# Mutating a nanobody against a Pseudomonas DUF1993 protein

The target is a DUF1993 domain-containing protein from the Pseudomonas syringae group. The site is a helical surface where alanines and leucines lie among polar and charged side chains.

Target sequence: MRLSQSGYVMSISLYAASIPVFQQMLNALSDVLTKAEAYATEKKIQPPALLQARLFPDMLPFTRQVQIAVDFAKGASARLAGVEIPQYDDTETTFAELQALLAKTLAFIGSITPEQVRSTARKVSKSSCVPAPKRKRV

Starting nanobody: QVQLVESGGGLVQAGGSLRLSCAASRSDYILYLAGWYRQAPGKQRELVADIDLGGRTNYADSVKGRFTIARDNAKNTAYLQMNSLKPEDTAVYYCNAVLKGSRFTSLWGQGTQVTVSS

Folding the sequences together gives this model.
Amino acid sequence: MRLSQSGYVMSISLYAASIPVFQQMLNALSDVLTKAEAYATEKKIQPPALLQARLFPDMLPFTRQVQIAVDFAKGASARLAGVEIPQYDDTETTFAELQALLAKTLAFIGSITPEQVRSTARKVSKSSCVPAPKRKRV
Amino acid sequence: QVQLVESGGGLVQAGGSLRLSCAASRSDYILYLAGWYRQAPGKQRELVADIDLGGRTNYADSVKGRFTIARDNAKNTAYLQMNSLKPEDTAVYYCNAVLKGSRFTSLWGQGTQVTVSS
């Protein structure tokens, strides 16, 4: 079993292995968006040309990749904390809107406390529940 | 280090009004998202309202029509106007904000007691 009988220790470790990691991930995406926007401005590229770009033919556009990463972080965090998953409308089309989406997500996951995760971890280790889906609004 | 500077709160009669404010302590940090959560004794902290950089707002159902959140981008400050206060609005109100300097930072204020007497 990945969770031990000393749920307090595992709950603290579970928080440290999740929420800060999601925060780091979301900030890394913000850095990429900032660099992409600076590049678009320097090269006089229209923002949709970069935001709708695909790295490979079978990959989703960059805007969708940001939205999916956000959905994963908020969904995983909500399940760890035992709270409702926020509903986002996935309507972002600009650099500014995507940065606002990242900020909104960071606010939500930053509201989660280690105690919320500890309480939920005790319930999960007793019930063997599966994690909540990371795409609640998909 | 950047901090949130909160003001407002206190004791008020039912039906009264209060205004809370929340600002970043440093001008090189942009207030991207700001909001208030509240926590009554024995209850979990709950979102009351938030506002993003573009002015989009979100409200808890329990405060819609009575509370208004707004921002002054020139002052890098958010405000919560609380009207028609009820005893059940009694709680500690915490500002929570996502600030951006070089990266996003999420911060909590120290909290402000709001007490609504009958």

Every structure and every effect on binding here comes from computation rather than experiment. Numbering is sequential along each chain, not by an antibody scheme.

In the starting binder's CDR1, Tyr32 rests against target Gln99 and Ala103, and Leu33 against target Lys104. In CDR3, Val98 covers target Ala103 and Ala107, while Arg103 lies along target Asn27 and forms a salt bridge with Asp31. Binder Phe104 makes a backbone hydrogen bond to target Asn27 and contacts Ser30, Ala103 and Leu106. Framework Trp108 meets target Ser111.

Each mutant is built from and compared with the reference, the best design so far. Its mutations carry forward only if it becomes the new reference.

## Tyrosine 32 to phenylalanine and phenylalanine 104 to serine

If tyrosine 32 to phenylalanine is tested with phenylalanine 104 to serine, the mutant should come out far behind the reference. It cannot be placed reliably on the target, so its contacts are unknown. The binder loses a hydroxyl in CDR1 and a whole interface ring in CDR3, and this mutant alone cannot divide the blame.

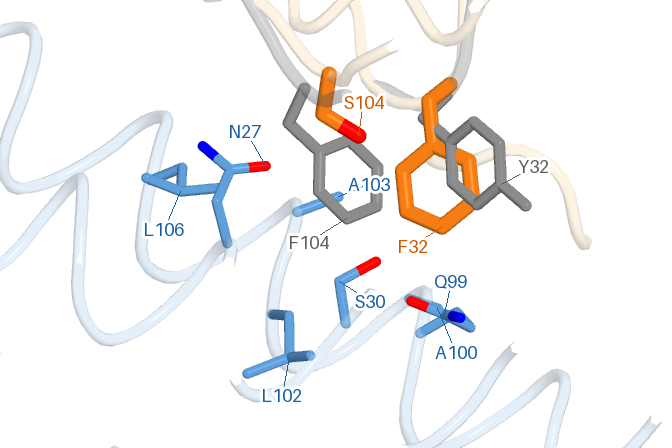
Tyrosine 32 to phenylalanine and phenylalanine 104 to serine, overlaid on the reference pose, with old side chains gray, new ones orange, and target residues including Asn27, Gln99 and Ala103 blue. These views use one predicted model apiece and draw its polar contacts as dashes; the description keeps to bonds found in a majority of the models.

## Phenylalanine 104 to leucine

Modelling phenylalanine 104 to leucine suggests poorer binding. No dependable pose emerges. Leucine is still hydrophobic, so the surface around target Ser30, Ala103 and Leu106 may prefer the breadth of a flat ring.

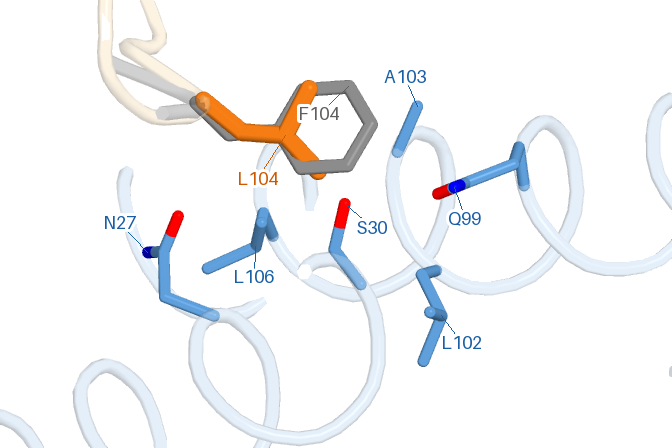
Phenylalanine 104 to leucine, with target Ser30, Ala103 and Leu106.

## Leucine 33 to tyrosine

In the prediction, leucine 33 to tyrosine appears to boost binding greatly. This CDR1 side chain shifts its contact from target Lys104 to Ala107. Alanine leaves a helix surface open, which plausibly lets a ring settle close against it. The mutant becomes the reference.

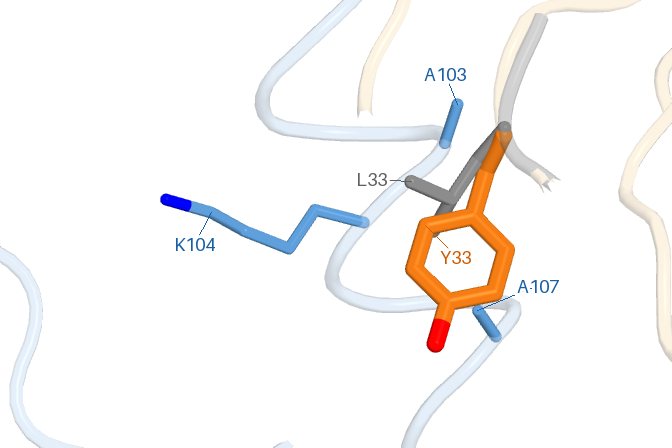
Leucine 33 to tyrosine, with target Ala103, Lys104 and Ala107.

## Tyrosine 32 to serine and leucine 53 to aspartate

With tyrosine 32 to serine and leucine 53 to aspartate, the modelled interaction loses much of its strength against the reference. The serine gives up target Gln99 and only grazes Ala103. In CDR2, the aspartate brushes target Ala100, where leucine has no stable contact. Lost aromatic packing is a likely cost, though the new charge may contribute.

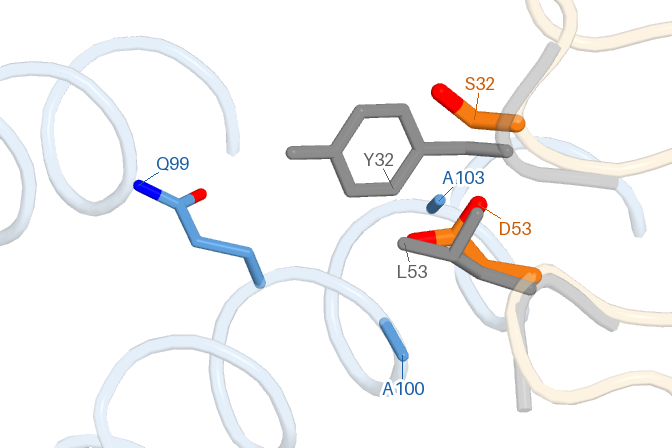
Tyrosine 32 to serine and leucine 53 to aspartate, with target Gln99, Ala100 and Ala103.

## Valine 98 to tryptophan and lysine 100 to threonine

For valine 98 to tryptophan with lysine 100 to threonine, predicted binding worsens sharply. In the reference, the valine fits against target Ala103, Leu106 and Ala107, while the lysine skims Ser30, Thr34 and Gln99. Tryptophan may be too bulky here, but the mutant's placement is uncertain and neither CDR3 mutation is isolated.

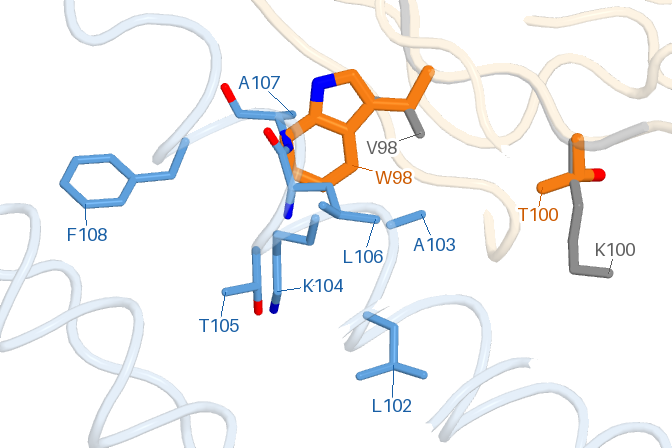
Valine 98 to tryptophan and lysine 100 to threonine, overlaid on the reference pose, with target Ala103, Leu106 and Ala107.

## Tyrosine 32 to tryptophan and phenylalanine 104 to glutamine

Changing tyrosine 32 to tryptophan and phenylalanine 104 to glutamine seems to hurt computed binding badly. Both original rings touch target Ala103; one now grows and the other becomes a polar amide. Either could spoil the fit, and there is no trustworthy pose to show how.

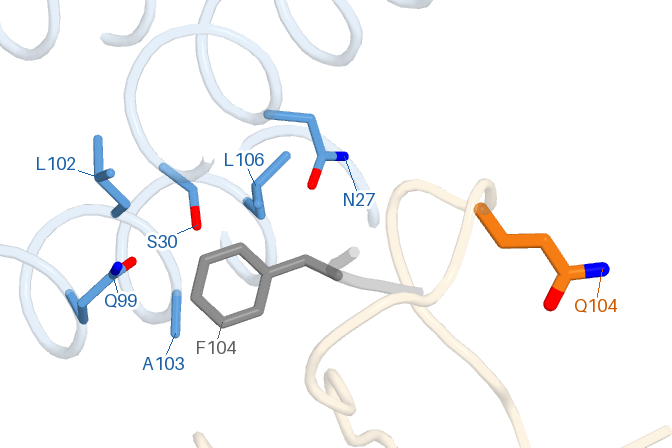
Phenylalanine 104 to glutamine, overlaid on the reference pose, with target Ser30, Ala103 and Leu106.

## Serine 106 to leucine

If serine 106 to leucine is tested, it should come out about level with the reference. The CDR3 serine lightly touches target Leu106 and Gly110. Leucine sits more firmly against Gly110, but binder Val98 loses its contact with target Leu106, so gain and loss may cancel. Serine stays.

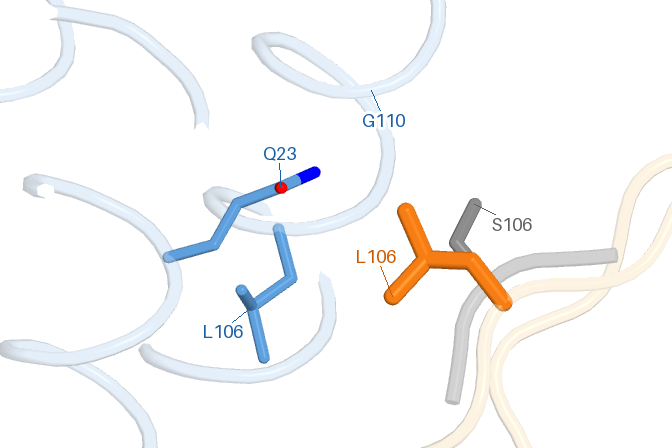
Serine 106 to leucine, with target Gln23, Leu106 and Gly110.

## Tyrosine 32 to leucine

Modelling tyrosine 32 to leucine suggests far poorer binding. With the ring over target Gln99 and Ala103 removed, the binder finds no convincing orientation. As this is a single mutation, it implies that hydrophobicity alone is not enough here.

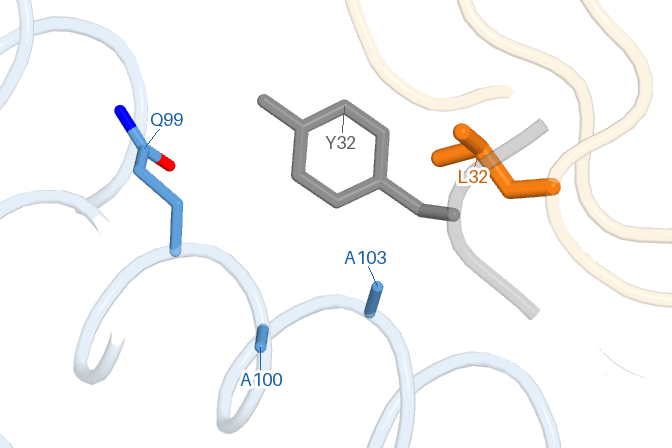
Tyrosine 32 to leucine, with target Gln99, Ala100 and Ala103.

## Arginine 56 to histidine and valine 98 to glutamate

By calculation, arginine 56 to histidine with valine 98 to glutamate appears to compromise binding severely. In CDR2, histidine loses arginine's salt bridge to target Asp89, along with its proximity to the like-charged Lys104. Glutamate keeps valine's contacts and adds a hydrogen bond to the backbone of target Ala107.

Elsewhere, binder Tyr33 gains target Ala103 and Lys104, binder Lys100 hydrogen-bonds to target Thr34, and binder Phe104 loses the packing against target Asn27 that it has in the reference. The broken salt bridge, or a carboxylate pressed against a nonpolar patch, probably outweighs the added contacts.

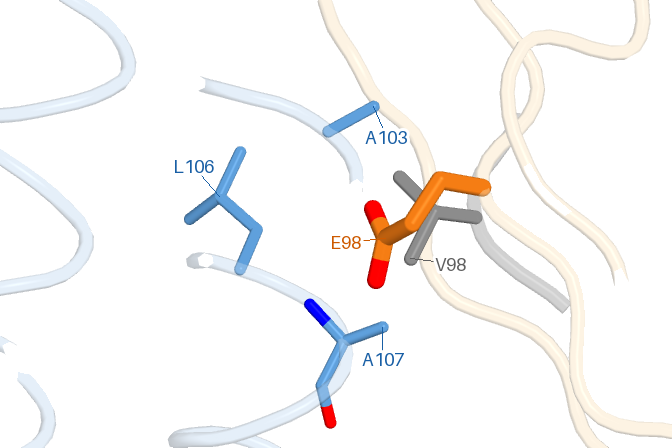
Valine 98 to glutamate, with target Ala103, Leu106 and Ala107.

## Tyrosine 32 to phenylalanine

With tyrosine 32 to phenylalanine, the predicted interaction loses strength against the reference. The ring still lies against target Gln99 and Ala103. The hydroxyl apparently matters, but the contacts do not reveal why.

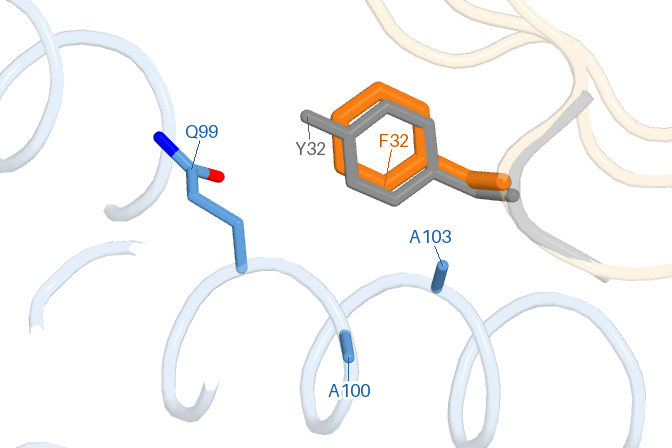
Tyrosine 32 to phenylalanine, with target Gln99, Ala100 and Ala103.

## Tyrosine 32 to leucine and serine 106 to phenylalanine

For tyrosine 32 to leucine with serine 106 to phenylalanine, computed binding worsens greatly. The pose is too uncertain to say whether the new ring builds on serine's light contact with target Leu106 and Gly110. The leucine is already very costly alone, so we learn only that phenylalanine does not rescue it.

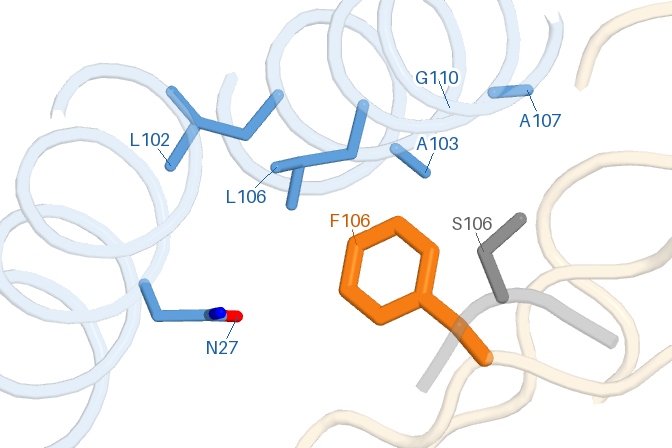
Serine 106 to phenylalanine, with target Leu106, Ala107 and Gly110.

## Tyrosine 33 to phenylalanine and leucine 53 to isoleucine

Changing tyrosine 33 to phenylalanine and leucine 53 to isoleucine seems to help predicted binding. The ring now spans target Ala103 and Lys104 as well as Ala107, and the isoleucine just reaches target Ala100, although binder Phe104 loses its packing against target Asn27. Shedding the hydroxyl may let the ring lie more snugly on the helix, but neither mutation is tested alone. Both enter the new reference.

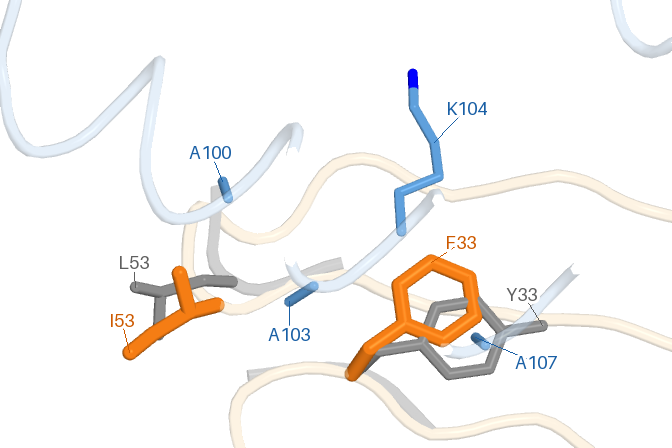
Tyrosine 33 to phenylalanine and leucine 53 to isoleucine, with target Ala100, Ala103, Lys104 and Ala107.

## Phenylalanine 104 to leucine, alongside Phe33 and Ile53

If phenylalanine 104 to leucine is tested on this reference, it should come out far behind. Leucine retains target Ser30, Ala103 and Leu106 and adds Leu102, while binder Lys100 gains target Gln99. However, the backbone hydrogen bond to target Asn27 disappears, suggesting that the ring helps hold the loop where that bond can form.

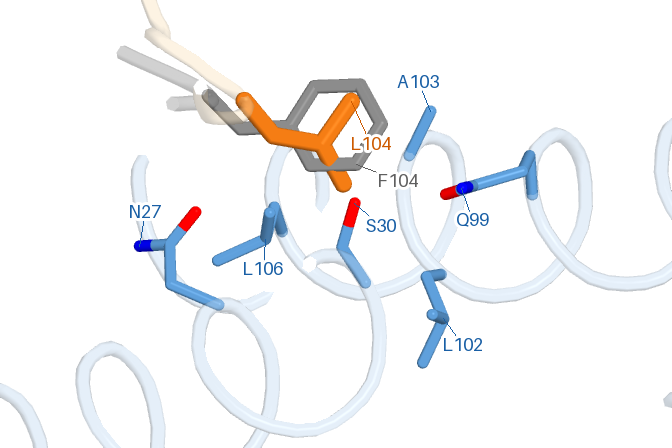
Phenylalanine 104 to leucine, with target Asn27, Ser30, Leu102 and Leu106.

## Arginine 103 to asparagine

Modelling arginine 103 to asparagine suggests poorer binding. Contact with target Asn27 survives, but the shorter, neutral side chain loses the salt bridge to target Asp31, which is the likely cause.

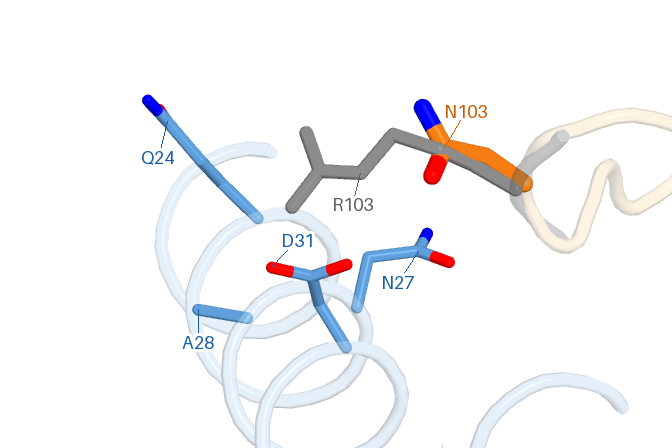
Arginine 103 to asparagine, with target Asn27 and Asp31.

## Arginine 103 to proline

In the prediction, arginine 103 to proline appears to compromise binding heavily. Like asparagine, proline keeps target Asn27 and loses Asp31, so the contacts do not explain the larger penalty. Its constrained backbone may strain CDR3 next to binder Phe104.

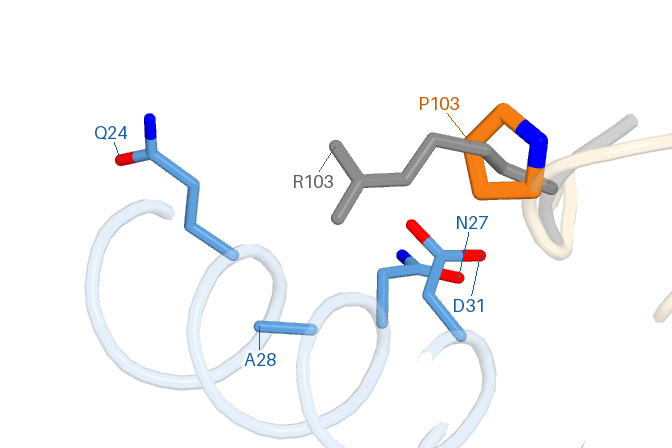
Arginine 103 to proline, with target Asn27 and Asp31.

## The resulting design and the target's preferences

The best design carries leucine 33 to phenylalanine and leucine 53 to isoleucine. It is predicted to bind far better than the start, with a confidently modelled interface.

Final sequence: QVQLVESGGGLVQAGGSLRLSCAASRSDYILYFAGWYRQAPGKQRELVADIDIGGRTNYADSVKGRFTIARDNAKNTAYLQMNSLKPEDTAVYYCNAVLKGSRFTSLWGQGTQVTVSS

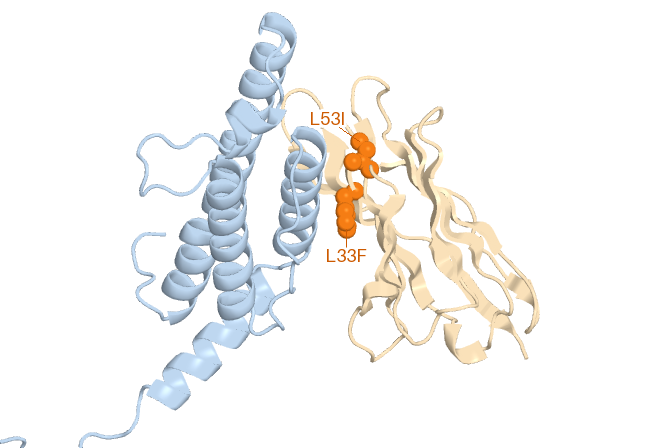
The final complex, with the target pale blue, the binder pale orange, and the changed side chains, Phe33 and Ile53, as orange spheres.

The predictions favor a binder that covers target Ala103, Leu106 and Ala107 with aromatic and compact nonpolar side chains. On the binder, that means tyrosine at 32, a ring at 33 (best as phenylalanine paired with Ile53), valine at 98, and phenylalanine at 104 with its backbone hydrogen bond to target Asn27. Around that patch, binder Arg103 supplies a positive charge for target Asp31, and binder Trp108, never varied, keeps its contact with target Ser111.

The predictions argue against replacing binder Tyr32, Arg103 or Phe104, and show no clear gain from enlarging Ser106. Bulk or charge at binder position 98 and aspartate at 53 also look unfavorable, though that evidence comes only from double mutants. Extra contacts appear to be a poor trade for an existing salt bridge or backbone hydrogen bond.